How does an antibody grip a surface where greasy side chains lie among polar loop residues? This site on tRNA-specific adenosine deaminase from Pseudomonadota mixes tryptophan, leucines and other nonpolar groups with aspartates and exposed backbone. A binder has to cover the nonpolar patches without leaving the polar groups stripped of water and short of partners.

Target sequence: MWSHEQYMKLALEQARLAYQKEEVPVGAVLVASDGTILAESHNQVMTLNDPTAHAEIQVIKQACQQVNNYRLNDCFLYVTLEPCTMCLGAIFQTRLAYLVYGANEPKTGACGSIVNLGGNSHINHHTRVISGVLKQDCSQILTDFFKLRRQRKHGEKLR

Starting antibody Fv: VH: QVQLVQSGAEVKKPGSSVKVSCKASGYTDPTQQINWVRQAPGQGLEYLGIIDPRIGMTNYNEKFKGRVTITADKSTSTAYMELSSLRSEDTAVYYCARDGYDYKKLKPGNMVWGQGTMVTVSS VL: DVVMTQSPLSLPVTLGQPASISCRSSQSLLLSENLTELYWFQQRPGQSPRRLIYQGSNRDSGVPDRFSGSGSGTDFTLKISRVEAEDVGVYYCMQKFQPEYTFGQGTKLEIK

Here is the predicted structure of the unmutated complex.
Amino acid sequence: MWSHEQYMKLALEQARLAYQKEEVPVGAVLVASDGTILAESHNQVMTLNDPTAHAEIQVIKQACQQVNNYRLNDCFLYVTLEPCTMCLGAIFQTRLAYLVYGANEPKTGACGSIVNLGGNSHINHHTRVISGVLKQDCSQILTDFFKLRRQRKHGEKLR
Amino acid sequence: QVQLVQSGAEVKKPGSSVKVSCKASGYTDPTQQINWVRQAPGQGLEYLGIIDPRIGMTNYNEKFKGRVTITADKSTSTAYMELSSLRSEDTAVYYCARDGYDYKKLKPGNMVWGQGTMVTVSS
Amino acid sequence: DVVMTQSPLSLPVTLGQPASISCRSSQSLLLSENLTELYWFQQRPGQSPRRLIYQGSNRDSGVPDRFSGSGSGTDFTLKISRVEAEDVGVYYCMQKFQPEYTFGQGTKLEIK
């Protein structure tokens, strides 16, 4: 296994791809127990017209198709942003060993921001949650994205 | 059936460098990690380092940091290990080994070893 | 660095009798509740090493069921239930919990 920081850098590269497509820049990488990368993806909600096309859901789907199984035991999910309730529900169904995330999501984050489903032992029996890996870098790409989006909105208003 | 074929034996002088190749044949997965291990005559296995060819990441045994360089060429399915500033104690058999992954069972797949490359360092 | 310590370093065994090799790590190798990054290798005379056991207790394909791995945390054991002549060689434990990966010193198994 490489370090959590090294895998989160790969998730950040995926977030950068989303940024280039004008998607909210969230990236994810799903890693097997021996360090093999099973899937990489990013947020594609607008590109696919799919409200469930979050980075987490995309890598779960890709990894499950690759392994021909809906369970991803002993795998690690790296995501640049704290998962929402939808994504945590999917994560728990896969029985991932670890969920590792970078930045907090104060509006929709379900690992301690608006609720703490990651810490609820009645619904989370299998997945350990690690937060704050490359937190500043993961936060910065989101800050830059929404800053740019506000600038474009302001410029359109002046026209 | 994957096989790893290593380059032939080498005799080197102290202070020089050696570069050992490790070519995969048969089915190859460009994301598979390549390990390098050595064994001095009559001694145990000693880990040198690893490359992940998919992402170009490497890690080296601290004992050899600064003297060992591991690279890969995905287009030829070949990994390389270069050891510089050779000393007599670097005389060893050098092995490459490929880690696989069994996607059906979600576990490590079969590990494949090269045949070994004898490197002799003598004046 | 994770230091791997094997004992014994030399293990003479009578054919048909059991053998046991211990390996201790300087830190826990537990990756998750039931997953340990500890590996066992066999090297027969004149051959490349061969992996026997992966992730603590799982036998590789083609490895006889007389080989078993056990243990957790920092203390691990490779057992051979009935030693055969073909089992002669050196056995290594190895950790893959984190790079830099490290081997134990090896245990030379010989027939008395």

All structures and binding changes described here are computed predictions, not laboratory observations. Numbering runs sequentially along each chain rather than by an antibody scheme, and binder residues are marked heavy or light. Each design is compared with the baseline, the best design up to that point.

Is the light L31W design predicted to bind the target less well than the baseline?

Result: Yes, less well. Light Leu31 in CDR-L1 rests against target Phe76, and its backbone hydrogen-bonds to target Tyr98. The tryptophan design cannot be placed reliably, so its contacts are unknown. The indole may be too bulky for a spot that suits leucine.

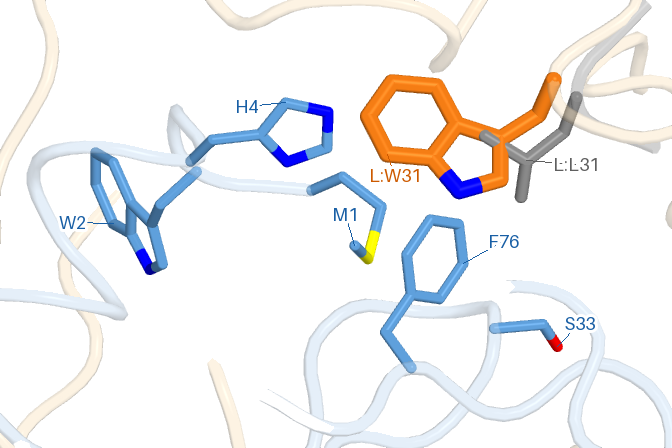
Light L31W laid onto the baseline pose, with the old side chain gray, the new one orange, and target Met1, Trp2, His4, Ser33 and Phe76 blue. In every panel, a dashed line is a polar contact in that particular model; the text counts only contacts that most of the models share.

If heavy M57F were made, would predicted binding suffer?

Result: Yes, it would suffer. Heavy Met57 in CDR-H2 lies against target Trp2 and Gln6. No dependable binding geometry emerges with phenylalanine. Perhaps a rigid ring cannot follow this surface as flexible methionine does.

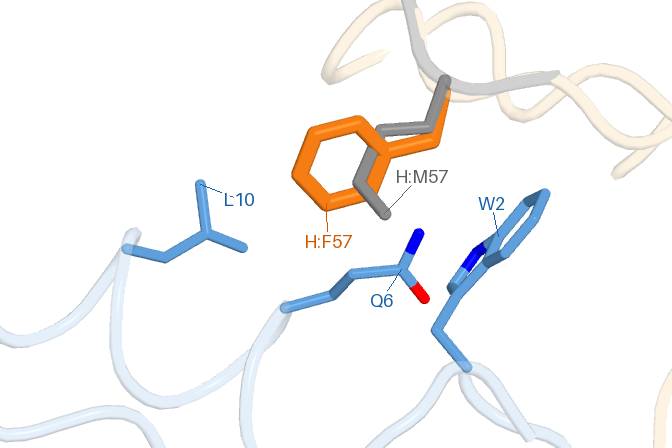
Heavy M57F laid onto the baseline pose, with target Trp2, Gln6 and Leu10.

Does heavy Q33P reduce the binder's computed affinity?

Result: Yes, it reduces it. Heavy Gln33 in CDR-H1 only grazes target Trp2, Asp34 and Gly35, and how the proline design sits is uncertain. With so little direct contact to lose, the cost may come from proline restricting the backbone and removing its amide hydrogen.

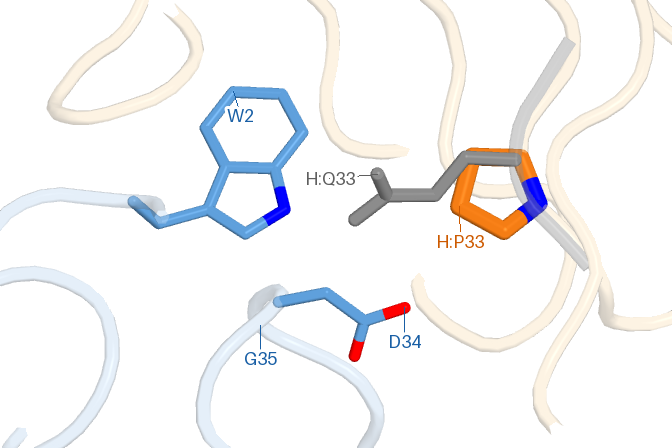
Heavy Q33P with target Trp2, Asp34 and Gly35.

If heavy Y101F went into the binder, would the modelled complex be more or less stable?

Result: Far more stable, and this design becomes the baseline. Either ring at this CDR-H3 position contacts target Ala32, Asp34, Thr36 and Leu38, so the contacts alone do not explain the gain. Only a hydroxyl is removed. It has no evident hydrogen-bond partner on the target, so phenylalanine may keep the fit while avoiding the cost of burying a polar group.

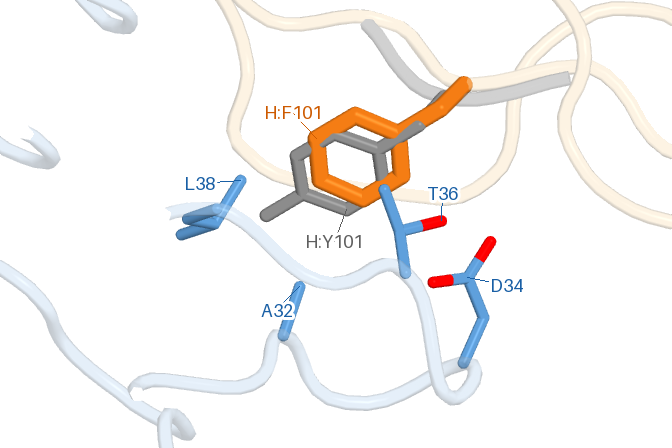
Heavy Y101F with target Ala32, Asp34, Thr36 and Leu38.

Is the heavy Q33K design expected to bind less well than the baseline?

Result: No, about as well, and glutamine stays. Where glutamine only brushes the target, lysine forms a salt bridge with target Asp34 and hydrogen bonds to that residue's backbone and to target Thr36. Meanwhile, heavy Ile55 loses contact with target Leu10, and heavy Phe101 with target Leu38. These losses, or the cost of taking water away from a charge, may cancel the new bonds.

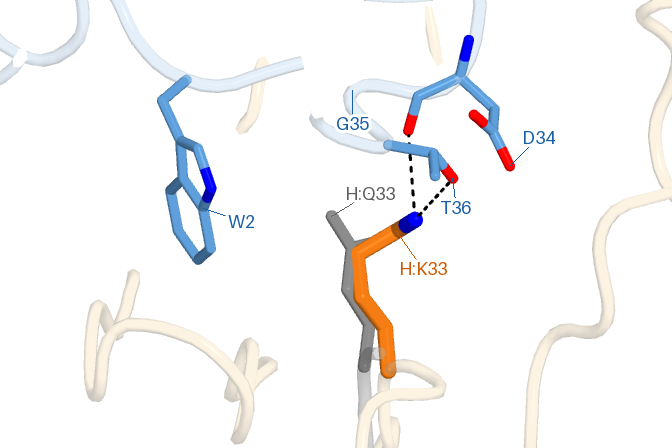
Heavy Q33K with target Trp2, Asp34, Gly35 and Thr36.

If light L31T were made, would modelled binding suffer?

Result: Yes, it would. In this baseline, light Leu31 touches target Ser33 and Phe76 and keeps its backbone bond to target Tyr98. Threonine holds no consistent contact, and the binder shifts. Heavy Arg54 gains contact with target Glu40, but heavy Ile50 leaves target Trp2, and light Ser32 and Leu35 both let go of target Asp74. Leucine's nonpolar reach appears to help seat the whole antibody.

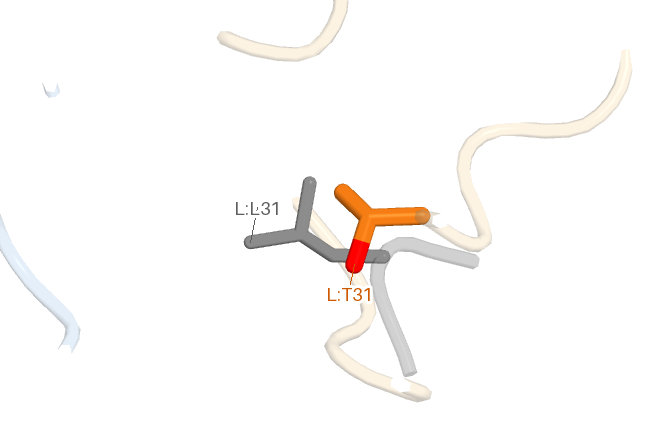
Light L31T with the old binder laid onto the new pose, and no target residue near enough to draw.

Does heavy G100Y lower predicted affinity for the target?

Result: Yes, sharply. Heavy Gly100 in CDR-H3 makes only glancing contact with target Asp34, and the tyrosine design has no trustworthy placement. There may be no room for a ring, or the loop may need glycine's backbone freedom to position neighbouring heavy Phe101.

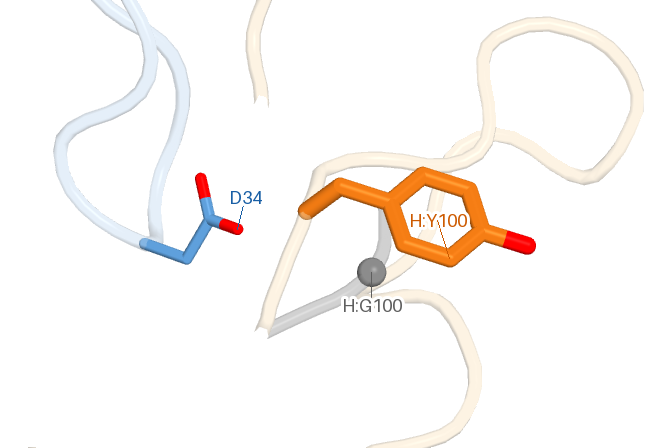
Heavy G100Y with target Asp34.

With heavy I55V in the binder, would the computed complex be more or less stable?

Result: Much more stable, so the mutation joins heavy Y101F in the baseline. Before the change, heavy Ile55 in CDR-H2 touches target Leu10. Valine keeps that contact and also meets target Ile37, as isoleucine does in the starting design. Both side chains are nonpolar and beta-branched, but valine is one carbon smaller and may settle more easily against the pair.

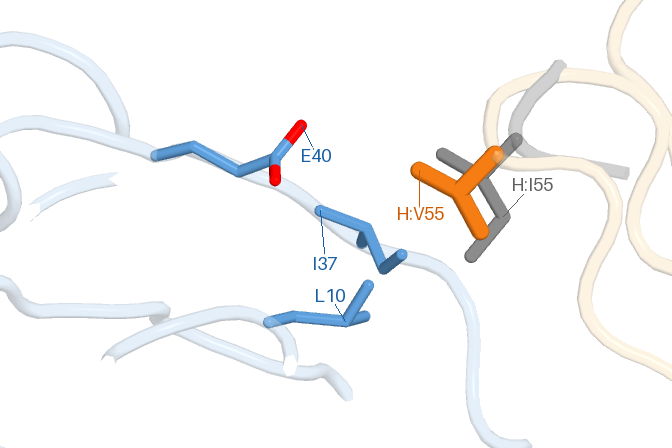
Heavy I55V with target Leu10, Ile37 and Glu40.

Is the heavy T31N design predicted to bind less well than the baseline?

Result: No, about equally well, and the baseline stands. Neither threonine nor asparagine at this CDR-H1 position keeps a lasting contact with the target, which probably explains why exchanging these small polar residues matters little.

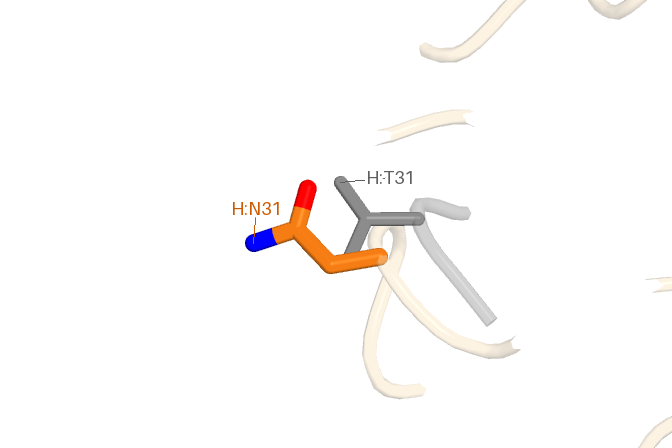
Heavy T31N, with no target residue near enough to draw.

If heavy Q33K were made now that heavy Val55 is present, would predicted binding suffer?

Result: No, it would hold roughly steady, and glutamine is again kept. Heavy Gln33 now hydrogen-bonds to the backbone of target Gly35. Lysine instead touches target Trp2, forms a salt bridge with target Asp34, and bonds to the Asp34 backbone and target Thr36. The backbone of heavy Thr58 gains a hydrogen bond to target Trp2, while light Lys96 loses its backbone bond with target Met1. This looks like a trade between polar networks of similar worth.

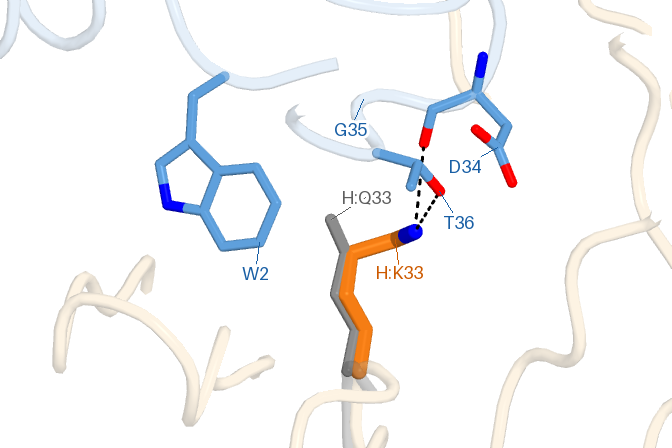
Heavy Q33K beside target Trp2, Asp34, Gly35 and Thr36.

Does heavy I50L reduce the modelled affinity?

Result: Yes, it does. Both isomers at this CDR-H2 position lie against target Trp2, so the contacts offer no explanation. Moving the branch point outward may give a poorer match to the indole.

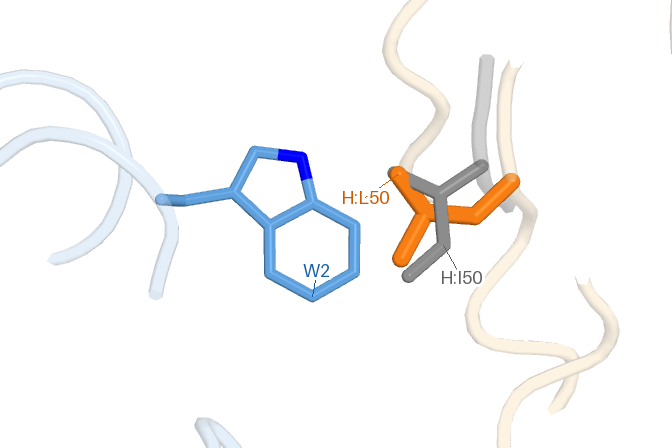
Heavy I50L with target Trp2.

If heavy P108L went into the binder, would the predicted complex be more or less stable?

Result: Far less stable. Proline and leucine at this CDR-H3 position both contact target Asp34. Elsewhere, light Pro99 picks up target Ser3, while heavy Phe101 loses target Leu38. That same loss accompanies the first heavy Q33K design without evident harm, so it is unlikely to be the whole cause. Proline's rigidity may be what holds the loop in shape.

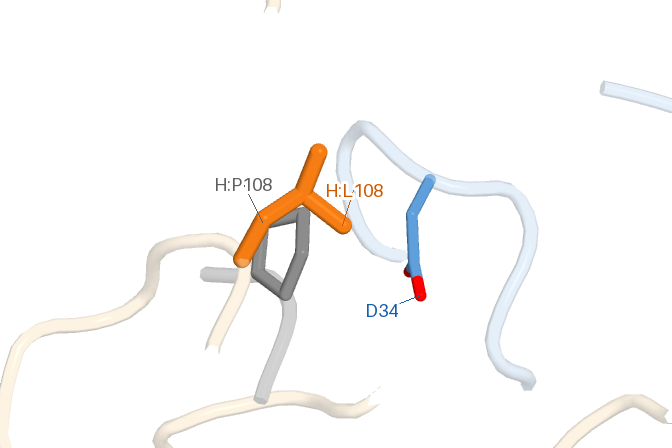
Heavy P108L with target Asp34.

Is the heavy F101W design expected to bind less well than the baseline?

Result: Yes, far less well. Heavy Phe101 nestles among target Ala32, Asp34, Thr36 and Leu38, whereas the tryptophan design finds no reliable seat. Taken with the tyrosine result, this suggests a space that fits a plain phenyl ring and tolerates added bulk or polarity poorly.

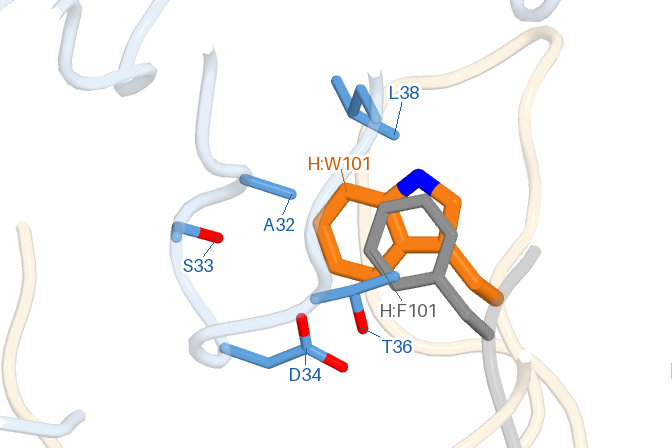
Heavy F101W with target Ala32, Ser33, Asp34, Thr36 and Leu38.

If heavy L106I were made, would computed binding suffer?

Result: No, it would stay about the same, and leucine remains. Heavy Leu106 in CDR-H3 contacts target Val67, Leu72 and Cys75. Isoleucine keeps Val67 and Leu72 but gives up Cys75, which suggests that this contact adds little and that the patch accepts either shape.

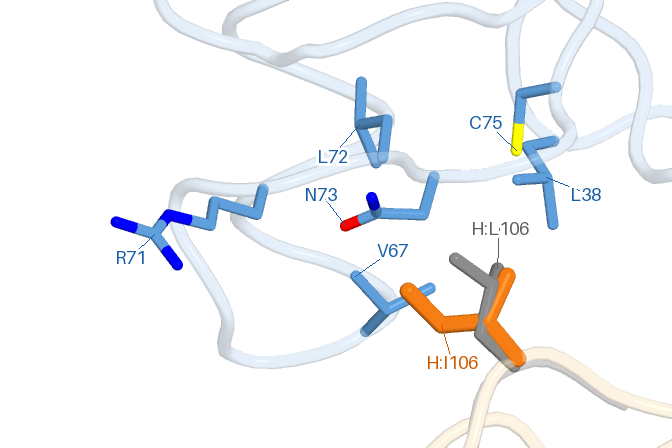
Heavy L106I with target Leu38, Val67, Arg71, Leu72, Asn73 and Cys75.

Which design comes out best overall?

The design carrying heavy I55V+Y101F, which is predicted to bind far better than the start.

Its sequence: VH: QVQLVQSGAEVKKPGSSVKVSCKASGYTDPTQQINWVRQAPGQGLEYLGIIDPRVGMTNYNEKFKGRVTITADKSTSTAYMELSSLRSEDTAVYYCARDGFDYKKLKPGNMVWGQGTMVTVSS VL: DVVMTQSPLSLPVTLGQPASISCRSSQSLLLSENLTELYWFQQRPGQSPRRLIYQGSNRDSGVPDRFSGSGSGTDFTLKISRVEAEDVGVYYCMQKFQPEYTFGQGTKLEIK

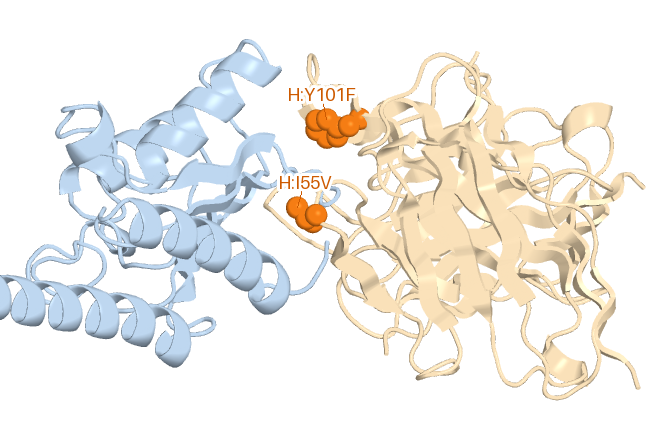
The whole final complex, with the target pale blue, the binder pale orange and the side chains that differ from the start as orange spheres.

What does this target want from a binder?

The predictions favor closely fitted nonpolar side chains. In CDR-H3, that means phenylalanine at heavy 101 against the target's Ala32 to Leu38 stretch, and leucine or isoleucine at heavy 106 against target Val67 and Leu72. Heavy Gly100 and Pro108 are best kept, probably for loop shape. In CDR-H2, valine is favored at heavy 55 for target Leu10 and Ile37, with isoleucine at heavy 50 and methionine at heavy 57 around target Trp2. At light 31, leucine against target Phe76 fares better than either a bulkier or a smaller, polar residue.

The modelled interface also includes heavy Tyr103 against target Leu38, Gln66 and Val67, and hydrogen bonds from light Ser32, Gln55 and Tyr101 to target Asp74, Ser33 and Met1, respectively. No design tests these positions.

The predictions disfavor larger aromatic side chains at light 31 and heavy 57, 100 and 101, and proline at heavy 33. Lysine at heavy 33 is tolerated, but its salt bridge brings no net predicted gain. The large computed gains here come from trimming a side chain while keeping its nonpolar contacts.